Client: An aspartate on one helix of this target sits right against the antibody's heavy chain. The target is the putative Se/S carrier protein-like domain-containing protein from Bacillota.

Its sequence: MNKQEYLIITFHSLDDAMDLDAKQTISMQGRLIPKPSVIDAGCGMCFSCQNKEMEKWKIFLEENQIHYEKIVKVVF

My starting antibody Fv: VH: QVQLVQSGAEVKKPGASVKVSCKASGYNFTDYNMNWVRQAPRQGLEWMGMIGRSFGLARYAQKFKDRVTMTRDTSTSTVYMELSSLRSEDTAVYYCARLNYPDDDDTDDYWGQGTLVTVSS VL: DIVMTQTPLSLSVTPGQPASISCRSSESLLKPKALEFLYWYLHKPGQPPQLLIYLVSNRASGVPDRFSGSGSGTDFTLKISRVEAEDVGVYYCMQSTRTPITFGGGTKVEIK

The two are predicted to dock like this:
């Protein structure tokens, strides 16, 4: 199996994860996923970003007032 | 066109439960959240909660958290709101709504026609 | 919870005259470089609420240009430049910055 790089947003709470899921757009889209075991995060749900540009995601989250824990690149 | 069609009016006794349905058509049902808003007679609009686009996860207003359950059936594009332990003050018109979000291709709101629930002895 | 406070509670307006409705939030809806999730609705008897203004100042589809929204932070205003008979109803502000989504208490607009 080929490993792939993912850009993952973690959250402190499920409410924050659901907020991003509700506010995503065509250009800034992704999917809620169960927290991958390789990630240490407070919330059991994370967001897998389709667009891998971390700085664009930081801007998007700030513009839409979405609270998050961290944005990490992981391989699995 | 986007349509939200709700189930018909209901009359209930205190202590009973009611389950209101909201059938969506004209769009990709799992791409949007669904909200429930009510208005009691001579009162303002009150948000009850929403069911999310992913996994059918729900968030409820604290006032209703212990009495409300929101679910969906993706095969019929229908959301449900169930309110238990009904009281007379739960008499209201209940609306389902797909609310506007920023940077959406469709900037309009869509509301169901409303469902009157009357709670009386 | 973010509390939305509207004033006045009611307006009685001569047709063709302007009207202004104020909405104040208990917390600032503004953060640097962020959108403000402030909305205005009109609710007429026997109909669902109708979106008028989204994101403070944008008119929804089909809403006449006599409706305008403005404000920032904690203070927001809906203006109707010339009130018409069809504008009668109860106006609500709403915020969706954070759950729970909250509405103002409403402002009833009537023709005198």
């Amino acid at each position: 199996m080929n490993k792939q790089e993912y850009l993952i947003i973690t959250f402190h709470s499920l409410d924050d994860a659901m907020d991003l899921d509700a506010k995503q757009t065509i250009s800034m889209q992704g999917r809620l996923i169960p927290k991958p075991s390789v990630i240490d995060a407070g919330c059991g749900m994370c967001f897998s970003c389709q667009n891998k540009e971390m700085e664009k995601w930081k801007i998007f989250l700030e513009e839409n007032q979405i609270h998050y824990e961290k944005i990490v690149k992981v391989v699995f | 066109q986007v349509q939200l069609v709700q189930s018909g009016a209901e009359v209930k006794k205190p202590g009973a439960s009611v389950k209101v349905s909201c059938k969506a058509s004209g769009y990709n049902f799992t791409d949007y959240n669904m909200n429930w808003v009510r208005q009691a007679p001579r009162q303002g609009l009150e948000w009850m909660g929403m069911i999310g686009r992913s996994f059918g996860l729900a968030r409820y207003a604290q006032k209703f958290k212990d009495r409300v359950t929101m679910t969906r059936d993706t095969s019929t594009s229908t959301v449900y709101m169930e309110l238990s332990s009904l009281r007379s003050e739960d008499t209201a018109v209940y609306y389902c709504a797909r609310l506007n979000y920023p940077d959406d291709d469709d900037t309009d709101d869509y509301w169901g026609q409303g469902t009157l629930v009357t709670v009386s002895s | 919870d973010i509390v939305m406070t509207q004033t006045p509670l009611s307006l009685s307006v001569t047709p063709g005259q302007p009207a202004s409705i104020s909405c104040r939030s208990s917390e600032s809806l503004l953060k640097p470089k962020a959108l403000e999730f402030l909305y205005w609705y009109l609710h007429k008897p026997g109909q669902p609420p109708q979106l008028l203004i989204y994101l403070v100042s944008n008119r929804a589809s089909g809403v006449p240009d006599r409706f305008s929204g403005s404000g920032s932070g904690t203070d927001f205003t809906l203006k109707i430049s010339r009130v018409e008979a069809e504008d009668v109803g109860v106006y609500y502000c709403m915020q969706s910055t954070r759950t729970p989504i909250t509405f103002g208490g409403g402002t009833k607009v009537e023709i005198k």

How do they meet?

Consultant: Every structure and binding outcome here is computed, and none is an experimental measurement. With each chain numbered sequentially, your aspartate is target Asp21, which hydrogen-bonds with heavy-chain Arg53 and Ser54 in CDR-H2. That loop also covers hydrophobic target residues Met18, Leu32 and Met45, while CDR-L1 runs along target Glu63 to Gln65.

Client: What about arginine in place of heavy-chain Ser54, leucine in place of heavy-chain Phe55 and threonine in place of light-chain Ser96?

Consultant: That variant is a far poorer predicted binder than the start, with no reliable placement. Arginine may be too bulky where serine bonds to target Asp21, and leucine may cover target Leu32 and Met45 less fully.

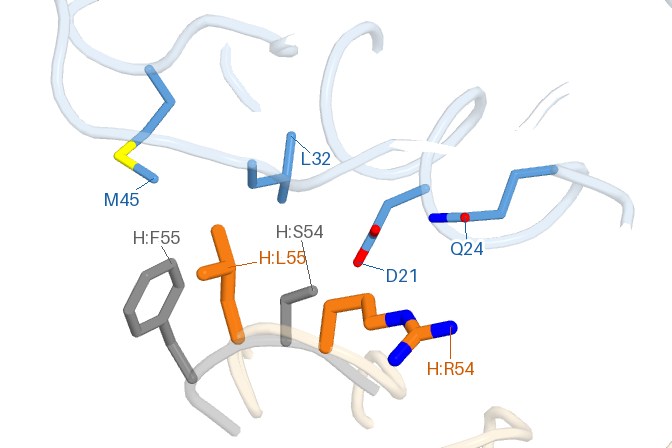
Heavy-chain Arg54 and Leu55 on the earlier pose near target Asp21, Leu32 and Met45, with old side chains gray, new ones orange and target residues blue. These views use one predicted model apiece and draw its polar contacts as dashes; a bond that most other predictions lack is treated as absent in the text.

Client: And phenylalanine in place of heavy-chain Arg59, asparagine in place of light-chain Ala34 and aspartate in place of light-chain Phe37?

Consultant: It is a poorer predicted binder, of uncertain geometry. Phenylalanine cannot reproduce arginine's hydrogen bond to the target Asp15 backbone, and aspartate removes a ring resting against target Lys23 and Asn64. Either could matter.

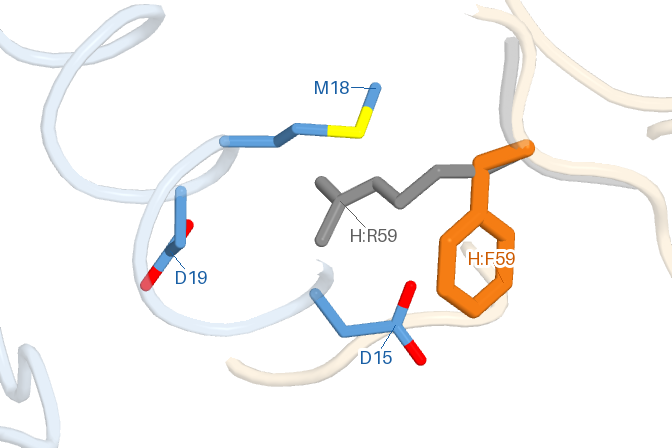
Heavy-chain Phe59 on the earlier pose, near target Asp15 and Met18.

Client: Valine in place of heavy-chain Ser54, threonine in place of heavy-chain Asp103 and valine in place of light-chain Leu38?

Consultant: A far poorer predicted binder, without a dependable pose. Valine, like arginine, lacks serine's small hydroxyl for target Asp21, though the CDR-H3 replacement beside target Thr25 may also contribute.

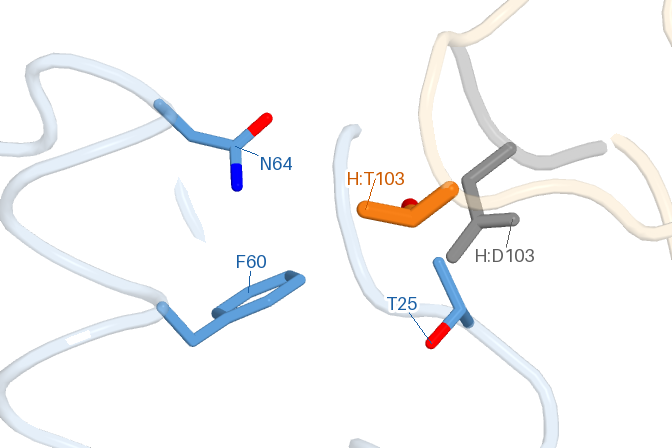
Heavy-chain Thr103 with target Thr25, Phe60 and Asn64.

Client: How about tyrosine in place of both heavy-chain Arg53 and Arg59, with histidine in place of light-chain Ala34?

Consultant: This is a far poorer predicted binder, and its placement is unresolved. The arginines bond to the backbone at target Asp21 and Asp15, and neutral rings probably suit that acidic helix less well.

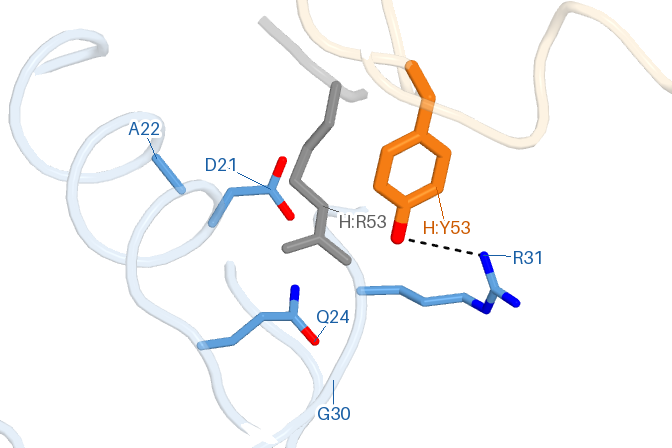
Heavy-chain Tyr53 with target Asp21, Gln24 and Arg31.

Client: Histidine in place of heavy-chain Arg53, valine in place of heavy-chain Leu57 and glycine in place of light-chain Pro32?

Consultant: The result is a poorer predicted binder with no trustworthy pose. The shorter side chains may fall short of target Asp21 and Met18, and glycine may loosen CDR-L1.

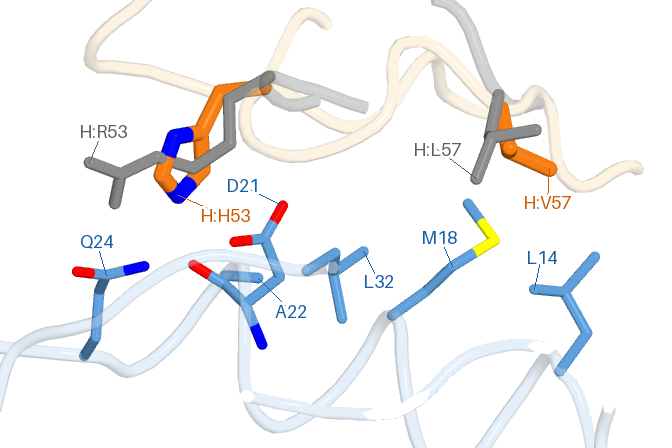
Heavy-chain His53 and Val57 on the earlier pose, near target Met18 and Asp21.

Client: Valine in place of heavy-chain Asn33, lysine in place of light-chain Leu35 and serine in place of light-chain Thr99?

Consultant: That is a far better predicted binder and becomes the incumbent, the design we build on. Lysine keeps leucine's backbone hydrogen bonds to target Glu63 and Gln65 and adds a bond to target Asn64, so a long donor plausibly suits this polar stretch. Valine sits against target Ala22 as asparagine does, serine makes no lasting contact, and the heavy-chain Arg53 backbone gains a bond to target Asp21. No replacement can be credited alone.

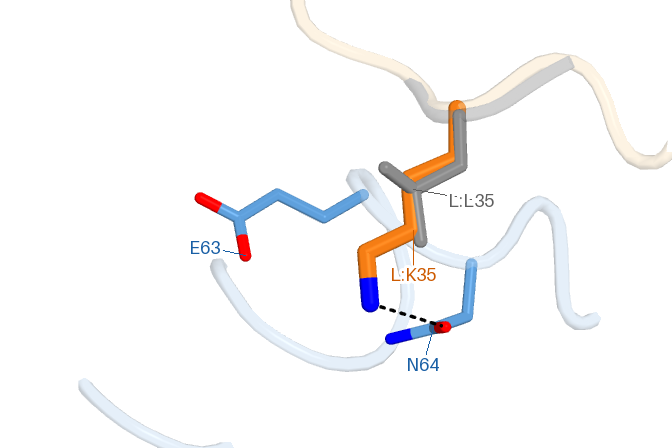
Light-chain Lys35 with target Glu63 and Asn64.

Client: Tyrosine in place of heavy-chain Arg53, with glutamate in place of both light-chain Lys33 and Ala34?

Consultant: Against the incumbent, it is a far poorer predicted binder and cannot be placed reliably. It gives up the arginine at target Asp21, and the new acids may repel target Glu62 and Glu63.

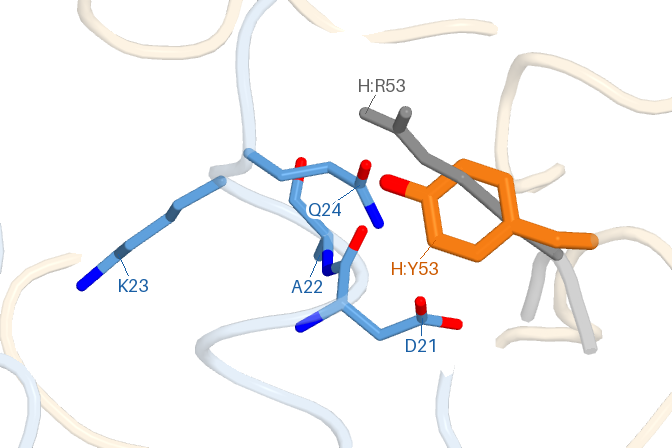
Heavy-chain Tyr53 on the earlier pose, near target Asp21 and Gln24.

Client: Arginine in place of heavy-chain Asp103, valine in place of light-chain Ala34 and serine in place of light-chain Lys35?

Consultant: This one is a poorer predicted binder. Arginine trades contact with target Thr25 for a bond to the target Gln24 backbone. However, serine loses lysine's bonds along target Glu63 to Gln65, valine touches only target Glu63, and light-chain Leu29 and Phe37 also lose contacts. CDR-L1 seems to loosen.

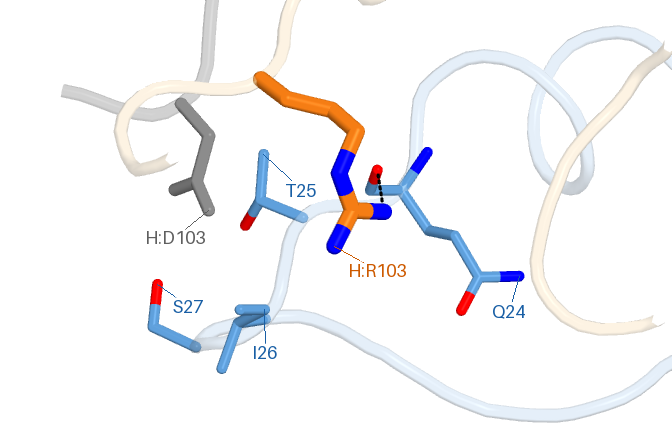
Heavy-chain Arg103 with target Gln24 and Thr25.

Client: What of tyrosine in place of heavy-chain Leu57, histidine in place of light-chain Lys33 and glutamine in place of light-chain Arg98?

Consultant: It is a far poorer predicted binder, although tyrosine reaches target Met45 and heavy-chain Arg59 gains a salt bridge to target Asp15. Glutamine drops arginine's bond to target Gln65, while heavy-chain Arg53 loses its bond to the target Asp21 backbone and nears the like-charged target Arg31. Those costs may outweigh the gains.

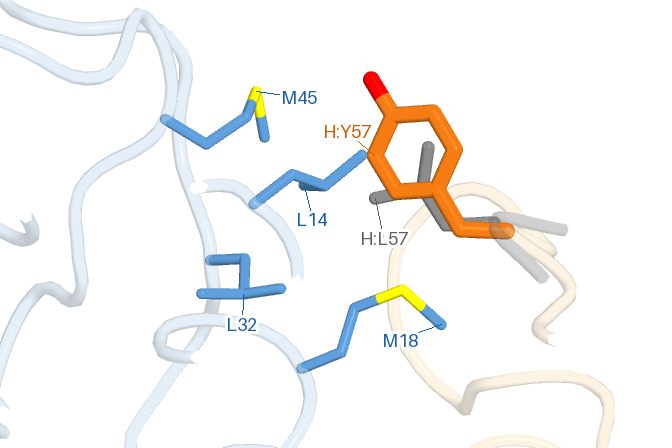
Heavy-chain Tyr57 with target Leu14, Met18 and Met45.

Client: Glycine in place of heavy-chain Arg53, methionine in place of heavy-chain Phe55 and isoleucine in place of light-chain Phe37?

Consultant: They give a far poorer predicted binder with no settled pose. Glycine offers target Asp21 no side chain, and removing both rings probably weakens packing at target Pro34, Met45 and Asn64.

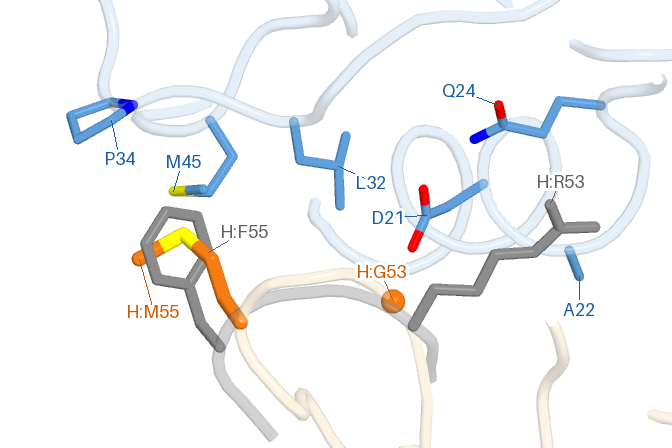
Heavy-chain Gly53 and Met55 on the earlier pose, near target Asp21, Pro34 and Met45.

Client: In the light chain, asparagine in place of Leu29, tryptophan in place of Pro32 and threonine in place of Phe37?

Consultant: A poorer predicted binder. None of the new residues holds a contact, so the leucine's backbone bond to target Gln65 and the ring's packing against target Asn64 disappear. Light-chain Ala34 and Lys35 lose contacts too, suggesting a shifted loop.

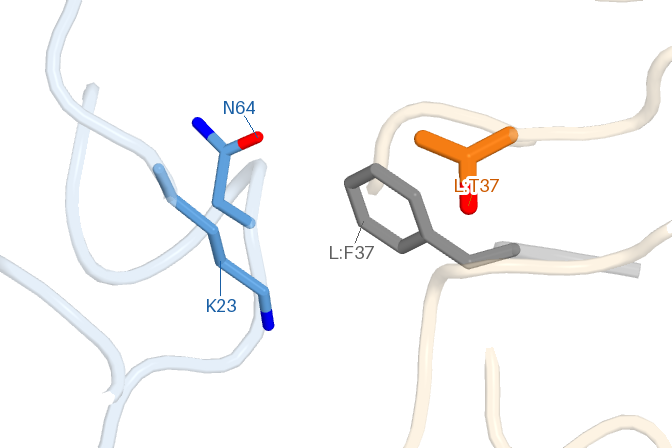
Light-chain Thr37 with target Lys23 and Asn64.

Client: Threonine in place of heavy-chain Ala58, serine in place of light-chain Leu30 and asparagine in place of light-chain Lys33?

Consultant: This variant is a better predicted binder and the new incumbent. All three only graze the target, so the effect may be indirect. Heavy-chain Arg59 gains a salt bridge to target Asp15 and light-chain Lys35 settles against target Asn64, though heavy-chain Arg53 loses its bond to the target Asp21 backbone.

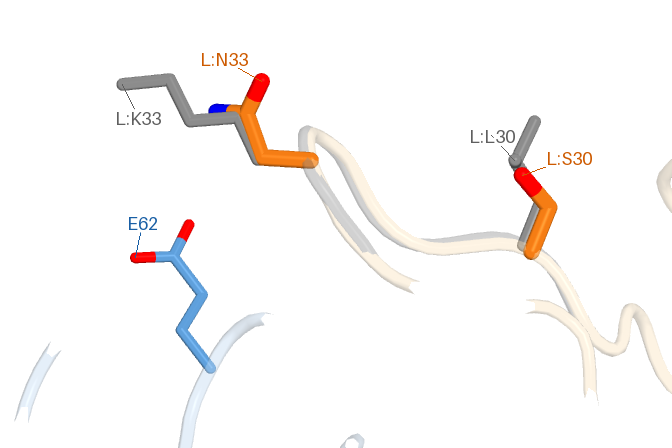
Light-chain Asn33 and Ser30 with target Glu62.

Client: Alanine in place of heavy-chain Thr58, serine in place of heavy-chain Pro102 and lysine in place of light-chain Asn33?

Consultant: That is a better predicted binder, and it takes over as incumbent. Two replacements restore starting residues, while light-chain Ser30 stays. The new serine hardly meets target Thr25, but heavy-chain Asp105 now lies against that residue and bonds to the target Ile26 backbone, perhaps because CDR-H3 relaxes without proline. Heavy-chain Leu57 also reaches target Met45, while heavy-chain Ser54 leaves target Leu32.

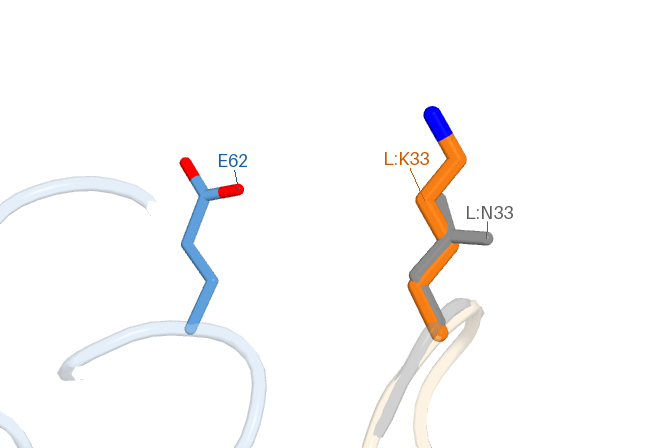
Light-chain Lys33 with target Glu62.

Client: Arginine in place of heavy-chain Gly52, asparagine in place of light-chain Lys33 and glutamine in place of light-chain Thr97?

Consultant: It is a far poorer predicted binder, with an uncertain pose. Arginine may not fit where glycine skims target Met18 and Asp21, and glutamine may disturb threonine's contacts with target Lys23 and Gln65.

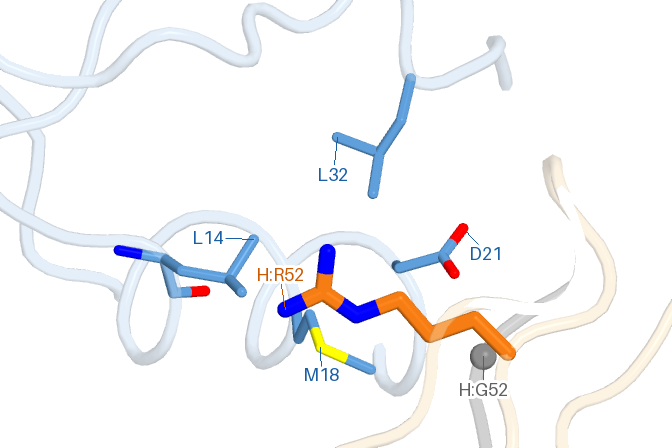
Heavy-chain Arg52 on the earlier pose, near target Met18 and Asp21.

Client: Histidine in place of heavy-chain Arg53, asparagine in place of heavy-chain Arg59 and glutamine in place of light-chain Arg98?

Consultant: Together they make a far poorer predicted binder that lacks a credible placement. The incumbent's heavy-chain Arg53 forms a salt bridge with target Asp21, and its heavy-chain Arg59 lies against target Asp15, so lost positive charge is a likely cost.

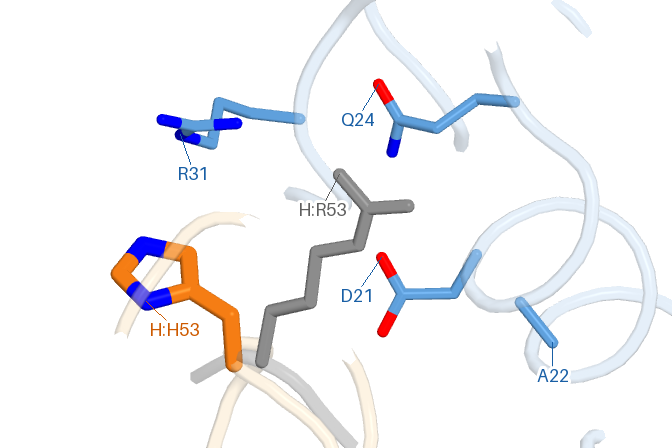
Heavy-chain His53 on the earlier pose, near target Asp21 and Arg31.

Client: In the heavy chain, aspartate in place of Val33, proline in place of Arg53 and threonine in place of Ala58?

Consultant: A far poorer predicted binder, again without a reliable pose. Aspartate would put like charge beside target Asp21, and proline has neither arginine's charge nor a backbone hydrogen to donate.

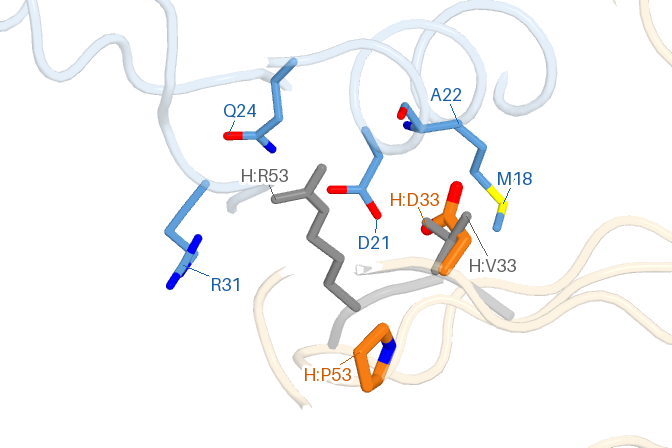
Heavy-chain Pro53 and Asp33 on the earlier pose, near target Asp21 and Ala22.

Client: Which design ranks highest overall?

Consultant: The incumbent, a far better predicted binder than the start. It carries heavy-chain Val33 and Ser102, with light-chain Ser30, Lys35 and Ser99.

Its sequence: VH: QVQLVQSGAEVKKPGASVKVSCKASGYNFTDYVMNWVRQAPRQGLEWMGMIGRSFGLARYAQKFKDRVTMTRDTSTSTVYMELSSLRSEDTAVYYCARLNYSDDDDTDDYWGQGTLVTVSS VL: DIVMTQTPLSLSVTPGQPASISCRSSESLSKPKAKEFLYWYLHKPGQPPQLLIYLVSNRASGVPDRFSGSGSGTDFTLKISRVEAEDVGVYYCMQSTRSPITFGGGTKVEIK

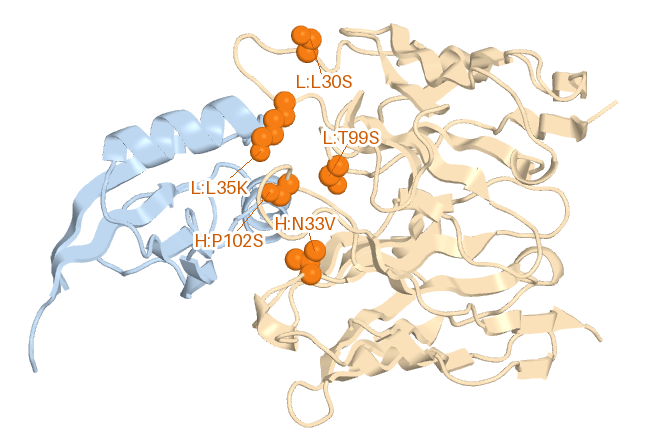
The whole final complex, target pale blue and binder pale orange, with side chains that differ from the start as orange spheres.

Client: So what does this target want?

Consultant: The replacements come in groups, so individual preferences are inferences. The predictions favor arginine at heavy-chain 53 for target Asp21, flanked by small heavy-chain Gly52 and Ser54, with uncharged heavy-chain Val33 nearby. They favor hydrophobic heavy-chain Phe55 and Leu57 over target Leu14, Met18, Pro34 and Met45, heavy-chain Arg59 beside target Asp15, and a CDR-H3 that brings heavy-chain Asp105 to the target Ile26 backbone.

Along target Glu63 to Gln65, they favor small light-chain Ala34, hydrogen-bonding light-chain Lys35 and aromatic light-chain Phe37, with the loop's backbone bonds intact. They argue against crowding CDR-H2, removing its arginines, losing the interface phenylalanines or adding acids opposite the target's own.